Mutations in a nanobody designed against a HicA family toxin

The target is an addiction module toxin of the HicA family from Candidatus Uhrbacteria.

Target sequence: MPHFPALCYHDCVRLARERGFVFWRAGKGSHEIWMRSSDRRRTVIPHHGAAPIKRKTVKGILDDLQIDYRDLM

Starting nanobody, numbered sequentially along the chain: QVQLVESGGGSVQAGGSLRLSCAASGNTDSIWTMGWFRQGPGKEREGVASILRLSGSTYYTDSVKGRFTISQDNAKNTIYLQMNSLKPEDTAMYFCAGTSRVILLLQKTSQADYWGRGTQVTVSS

Structure prediction before any mutation:
Amino acid sequence: MPHFPALCYHDCVRLARERGFVFWRAGKGSHEIWMRSSDRRRTVIPHHGAAPIKRKTVKGILDDLQIDYRDLM
Amino acid sequence: QVQLVESGGGSVQAGGSLRLSCAASGNTDSIWTMGWFRQGPGKEREGVASILRLSGSTYYTDSVKGRFTISQDNAKNTIYLQMNSLKPEDTAMYFCAGTSRVILLLQKTSQADYWGRGTQVTVSS
């Protein structure tokens, strides 16, 4: 994902809500499980506050949300 | 219902510095990304720098990297552009911009929902 900005927990939550996901339950550690009830898709968002989430993890979240990162740029 | 007001423009000699400010008012909680565009004489308006309000992540166009720094003070709903090592080529009207759409970088004018009126920056040789 060239030139894609670092995202934090709060960014990923806003993206999830925009795609119809809601908080489902806590996972292990700082992880939260978010789900869209219409198709039961899930994603896991680490809650590290404003700290950057690893890019590989952000890519996985975007894939779960069915977001092409280039559409955000 | 979002208003953006720029300040801090002016004239400086090459090598000098300026700091621009942009205060946001109105329904500012809806804004994802804010940033700066500029339009030089006879040129199209181009993105310069942008910042994600929640994470503080920044983007810069190549021609300003290392010289310009975008920052924010969310308590004041304000972003800044610190412009160092200014060149005559940086002469332009500088516009504050913002979007409530899910767009993480402000690179093209079509990506902005809100615009300020602009502040002139003039860099003389």
């Amino acid at each position: 994902m060239p030139h894609f900005p670092a995202l934090c927990y709060h960014d990923c939550v806003r993206l999830a809500r925009e795609r119809g996901f809601v908080f489902w339950r806590a996972g292990k550690g700082s992880h939260e499980i978010w789900m869209r009830s219409s198709d039961r898709r899930r994603t896991v968002i680490p809650h590290h506050g404003a700290a950057p989430i690893k890019r590989k993890t952000v890519k996985g979240i975007l894939d779960d949300l069915q977001i092409d990162y280039r559409d955000l740029m | 219902q979002v208003q953006l007001v720029e300040s801090g423009g002016g004239s400086v000699q090459a090598g000098g510095s300026l700091r621009l400010s942009c205060a946001a008012s109105g329904n500012t909680d809806s804004i994802w990304t804010m940033g700066w565009f500029r339009q030089g004489p006879g040129k199209e308006r181009e993105g310069v720098a942008s910042i994600l309000r929640l994470s503080g992540s920044t983007y810069y166009t190549d021609s300003v990297k290392g010289r310009f720094t975008i920052s924010q003070d969310n308590a004041k709903n304000t972003i800044y552009l610190q412009m160092n090592s200014l060149k005559p080529e940086d002469t332009a009207m500088y516009f504050c911009a913002g979007t409530s759409r899910v767009i993480l970088l402000l690179q093209k004018t079509s990506q902005a929902d809100y615009w300020g009126r602009g502040t002139q920056v003039t860099v003389s040789s």

All structures are computer models, and all effects on binding are predicted from them rather than measured.

The first trial makes Asp29Ser in the binder's CDR1, where the aspartate only grazes target Arg14. Put simply, the binder is predicted to hold the target about as before. Ser29 makes no lasting contact, suggesting that the acidic side chain adds little. The starting design remains the current lead.

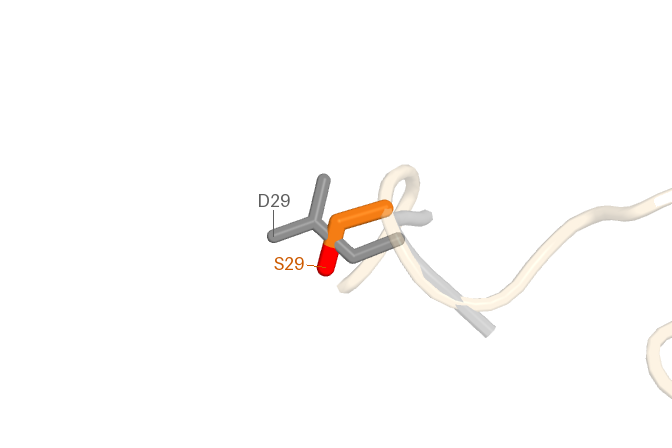
Asp29Ser, with the old side chain gray and the new one orange; target residues, blue in close-ups, are too distant to be drawn here. The close-ups each come from a single predicted structure, whose polar contacts are dashed; the text goes by what most predictions agree on, which may be fewer bonds.

Trial 2 combines Leu104Phe and Leu105Gly in CDR3. Leu104 rests against target Phe4, Pro5, Leu7 and Leu72, sharing a backbone hydrogen bond with Leu72, while Leu105 lies on target Pro5 and Met73. The variant looks like a better binder in the models and becomes the current lead. Phe104 keeps the leucine's contacts and adds target Tyr69 and Met73, whereas Gly105 only brushes the surface. Elsewhere, binder Trp32 trades target Leu15 for His10 and a hydrogen bond to Asp11, and binder Val102 shifts from target Glu18 to Arg14. The ring may fill the hydrophobic patch more fully, but neither mutation can be credited alone.

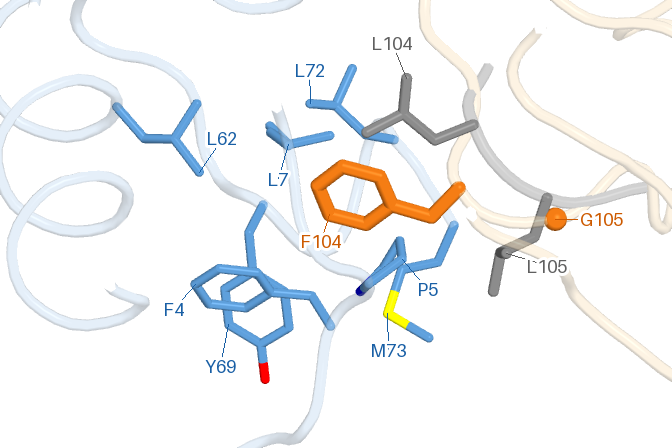
Leu104Phe and Leu105Gly with target Phe4, Pro5, Leu7, Tyr69, Leu72 and Met73.

Trial 3 makes Ser100Tyr in CDR3, where the serine's backbone hydrogen-bonds to target Arg14. Relative to the current lead, the mutation weakens the predicted association. Tyr100 retains that bond, so the contacts do not explain the loss.

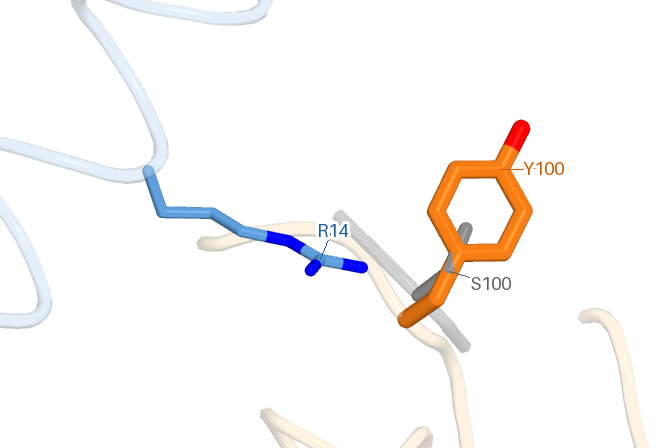
Ser100Tyr with target Arg14.

Trial 4 introduces Ser57Asn in CDR2. The serine touches target Pro5 and hydrogen-bonds to the backbone of Ala6. The variant loses predicted affinity. It cannot be placed reliably on the target, but a short hydroxyl side chain may suit this backbone contact better than an amide.

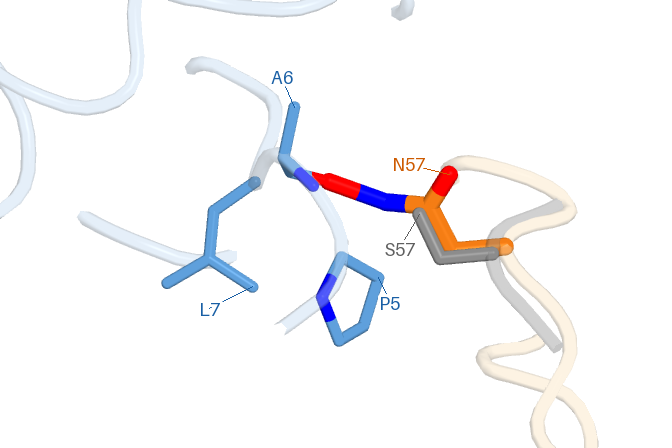
Ser57Asn beside target Pro5, Ala6 and Leu7.

Trial 5 makes Ile103Met in CDR3, where the isoleucine scarcely reaches target Leu72. In short, the binder is expected to stick more tightly, and the mutation is carried forward. Met103 packs against Leu72, probably because its longer, flexible side chain reaches nonpolar surface that the branched isoleucine cannot.

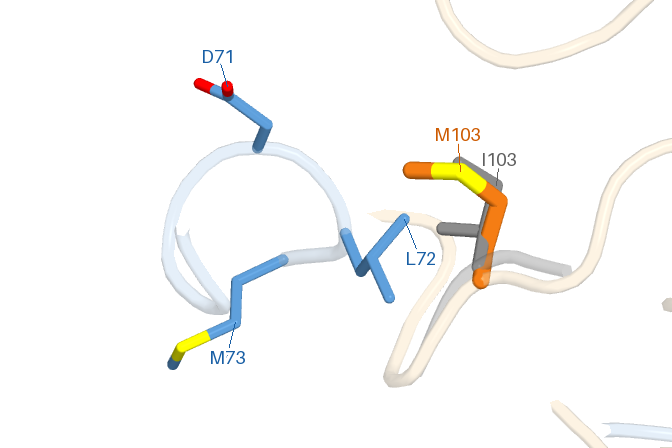
Ile103Met with target Asp71, Leu72 and Met73.

Trial 6 tests Gln107Phe at a CDR3 position in faint contact with target Met73. In the models, the variant looks like a far worse binder than the current lead. No dependable binding arrangement emerges, and the glutamine's slight contact does not account for so large a loss.

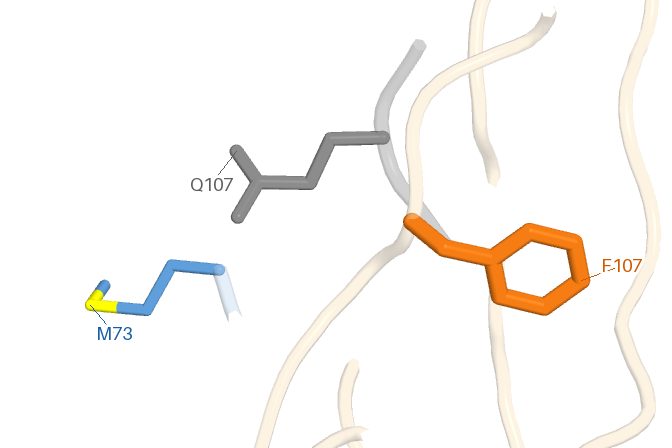
Gln107Phe laid onto the earlier design's pose, with target Met73.

Trial 7 makes Arg101Tyr in CDR3, where the arginine just brushes target Glu18. Compared with the current lead, the computed association is much weaker. The variant's position on the target is uncertain, though removing a positive charge near Glu18 may cost some electrostatic attraction.

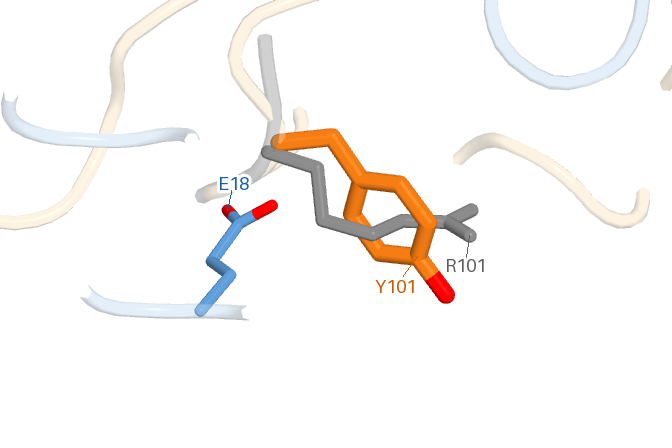
Arg101Tyr laid onto the earlier pose, with target Glu18.

Trial 8 pairs Phe104Ile with Gln107Met in CDR3. Phe104 covers the target's hydrophobic patch, and Gln107 grazes Met73 within it. The variant suffers a large loss of predicted affinity, and its contacts cannot be assigned with confidence. Losing the ring is a plausible cause, but replacing Gln107 was also damaging in trial 6, so either mutation could be responsible.

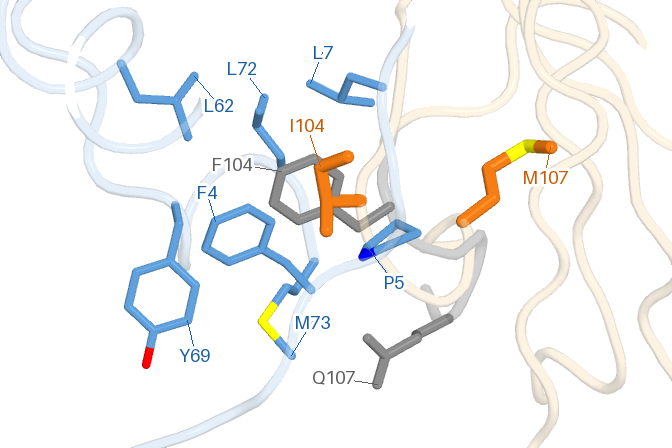
Phe104Ile and Gln107Met overlaid on the earlier pose, with target Phe4, Pro5, Leu7, Tyr69, Leu72 and Met73.

Trial 9 makes Ser57Gln, replacing the CDR2 serine that bonds to the backbone of target Ala6. Put simply, the binder is predicted to stick less tightly. Gln57 keeps the bond and touches target Pro5, so the contacts offer no clear cause, although both amides tried here fare worse than serine.

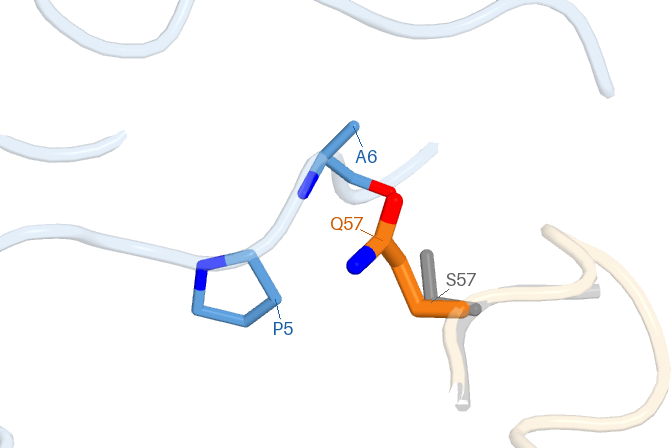
Ser57Gln with target Pro5 and Ala6.

Trial 10 introduces Ser55Leu in CDR2. The serine sits against target Cys8 and hydrogen-bonds to Asp11. The modelled variant appears a much poorer binder than the current lead and has no trustworthy placement. Leucine's side chain cannot form the hydrogen bond and may also be too bulky.

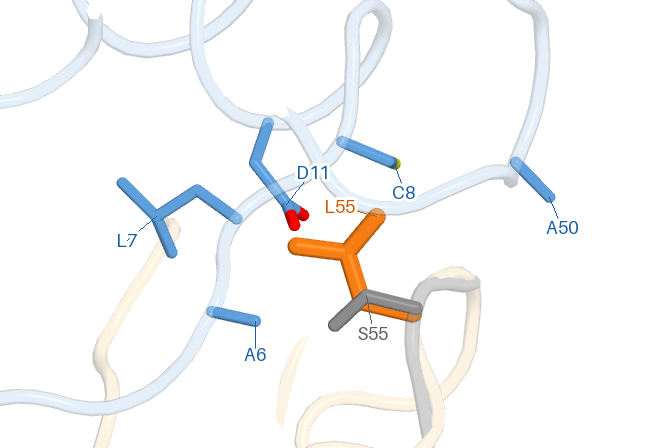
Ser55Leu overlaid on the earlier pose, with target Ala6, Leu7, Cys8, Asp11 and Ala50.

Trial 11 tests Ser55Arg at the same contact with target Cys8 and Asp11. Relative to the current lead, the mutation greatly weakens the predicted association. The complex is again poorly defined. Arginine could in principle pair with Asp11, so limited room is a likely explanation for both Ser55 results.

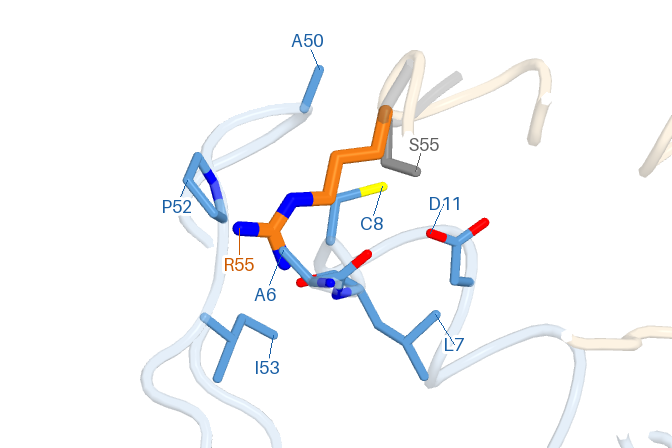
Ser55Arg overlaid on the earlier pose, with target residues including Cys8, Asp11, Pro52 and Ile53.

Trial 12 makes Phe104Trp in CDR3, where phenylalanine contacts target Phe4, Pro5, Leu7, Tyr69, Leu72 and Met73. The variant loses computed affinity. Trp104 preserves these contacts and the backbone bond, and also reaches target Leu62. The larger ring may fit less comfortably even though it touches more.

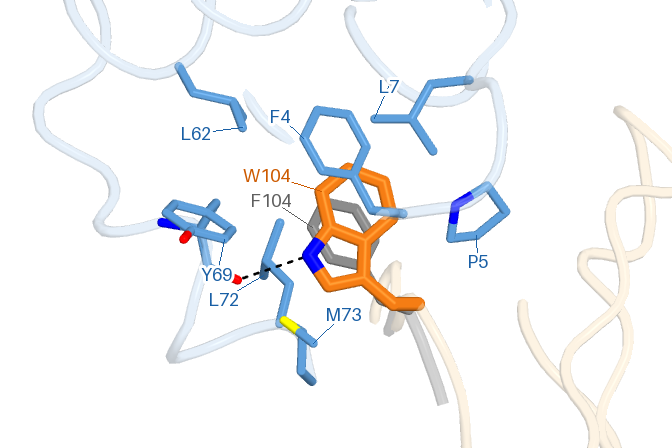
Phe104Trp with target Phe4, Pro5, Leu7, Leu62, Tyr69, Leu72 and Met73.

Trial 13 introduces Ser100Arg at the CDR3 serine whose backbone bonds to target Arg14. In short, the binder is expected to stick about as before, and the current lead stands. The bond persists, as it needs no particular side chain. Size alone therefore seems not to explain the tyrosine result.

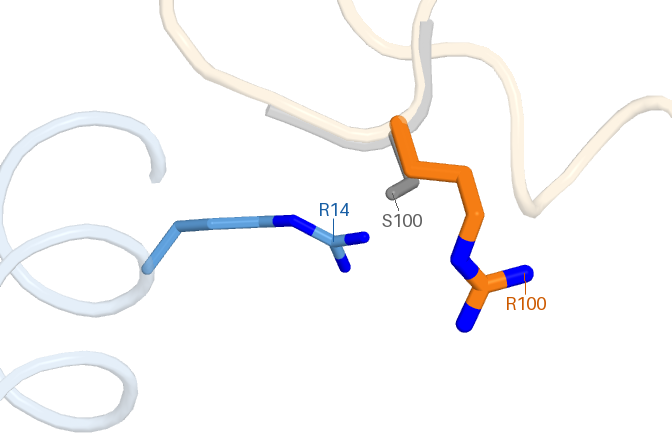
Ser100Arg with target Arg14.

Trial 14 makes Trp32Tyr in CDR1. The tryptophan lies across target His10, Asp11 and Arg14 and hydrogen-bonds to Asp11. By prediction, the variant is a far worse binder than the current lead. Tyr32 keeps the Asp11 and Arg14 interactions and adds bonds to the backbone of His10 and Asp11, but no longer packs against His10. The new bonds apparently cannot replace the broad indole surface on this helix.

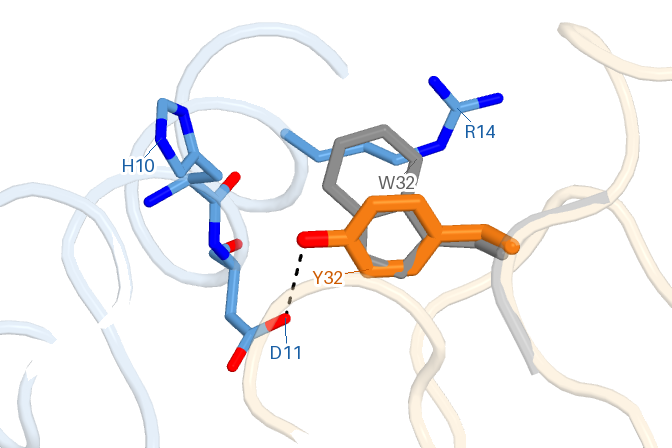
Trp32Tyr with target His10, Asp11 and Arg14.

Trial 15 tests Leu52Lys in CDR2, where the leucine lightly touches target Ala6, Leu7 and Asp11. Against the current lead, the modelled association weakens sharply. No reliable complex is obtained. Burying a charge beside nonpolar residues may cost more than any attraction to Asp11 repays.

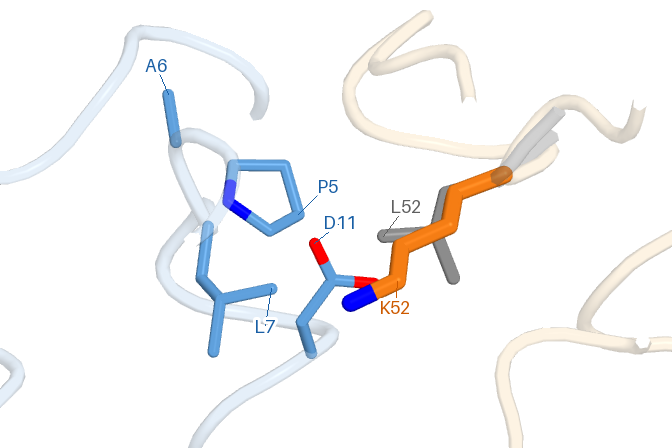
Leu52Lys laid onto the earlier pose, with target Pro5, Ala6, Leu7 and Asp11.

Trial 16 makes Ser100Thr at the CDR3 backbone contact with target Arg14. The variant roughly keeps its predicted affinity, and the current lead is unchanged. Thr100 holds the same bond, and binder Phe104 gains contact with target Leu62 without evident benefit.

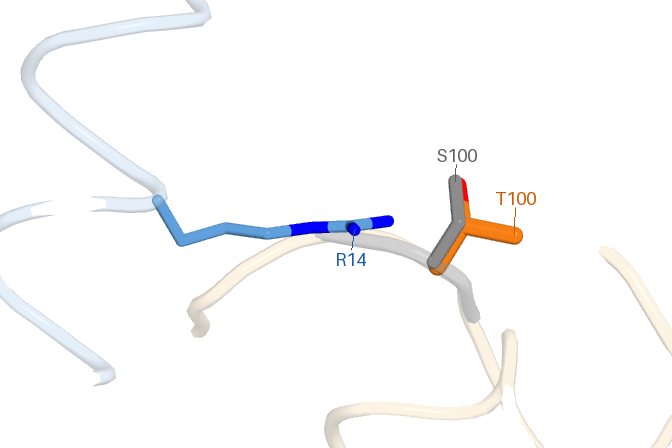
Ser100Thr with target Arg14.

Trial 17 introduces Leu54Gly in CDR2, where the leucine leans on target His10. Put simply, the binder is predicted to stick more tightly, and it becomes the current lead. The Gly54 backbone hydrogen-bonds to target Asp11. Binder Ser55 gains a bond to the backbone of target Ala6, and the backbones of binder Asp29 and Ser30 bond to target Arg14. Removing the side chain probably lets both loops settle closer to these polar groups.

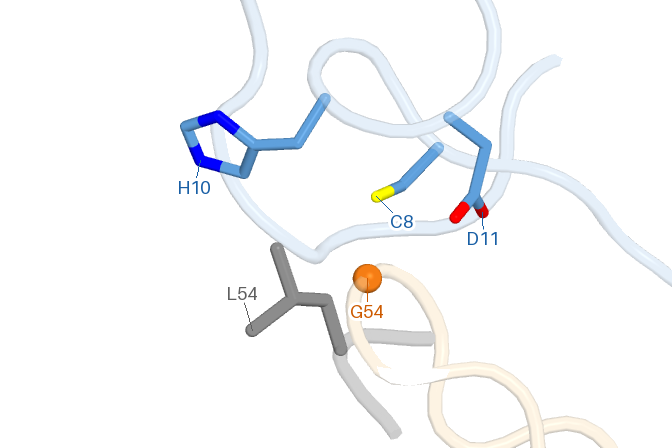
Leu54Gly with target Cys8, His10 and Asp11.

The best design overall carries Leu54Gly, Ile103Met, Leu104Phe and Leu105Gly. It is predicted to bind far better than the starting nanobody, with a confidently modelled interface.

Final sequence: QVQLVESGGGSVQAGGSLRLSCAASGNTDSIWTMGWFRQGPGKEREGVASILRGSGSTYYTDSVKGRFTISQDNAKNTIYLQMNSLKPEDTAMYFCAGTSRVMFGLQKTSQADYWGRGTQVTVSS

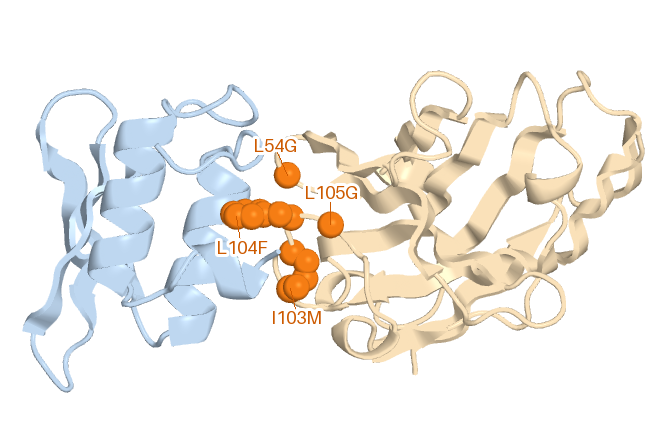
The final complex, with the target pale blue, the binder pale orange and side chains that differ from the start as orange spheres.

The predictions favor a binder that engages two kinds of surface. On the target's hydrophobic patch, formed by Phe4, Pro5, Leu7, Tyr69, Leu72 and Met73, they favor phenylalanine at binder position 104, introduced together with Gly105, and a flexible methionine at 103. Binder Gln111 adds a bond to the Met73 backbone. On the polar helix bearing target His10, Asp11 and Arg14, and the loop before it, they favor the broad ring of binder Trp32 and small CDR2 residues that form hydrogen bonds: Gly54, Ser55 and Ser57. Binder Val102 covers target Arg14 and Leu15, while position 100 works through its backbone and accepts serine, threonine or arginine.

Within the binder, the predictions argue against larger side chains at 55 and 57, lysine at 52, tryptophan at 104, phenylalanine at 107, and tyrosine at 32, 100 or 101. They also warn against assuming that a residue in light contact is free to change.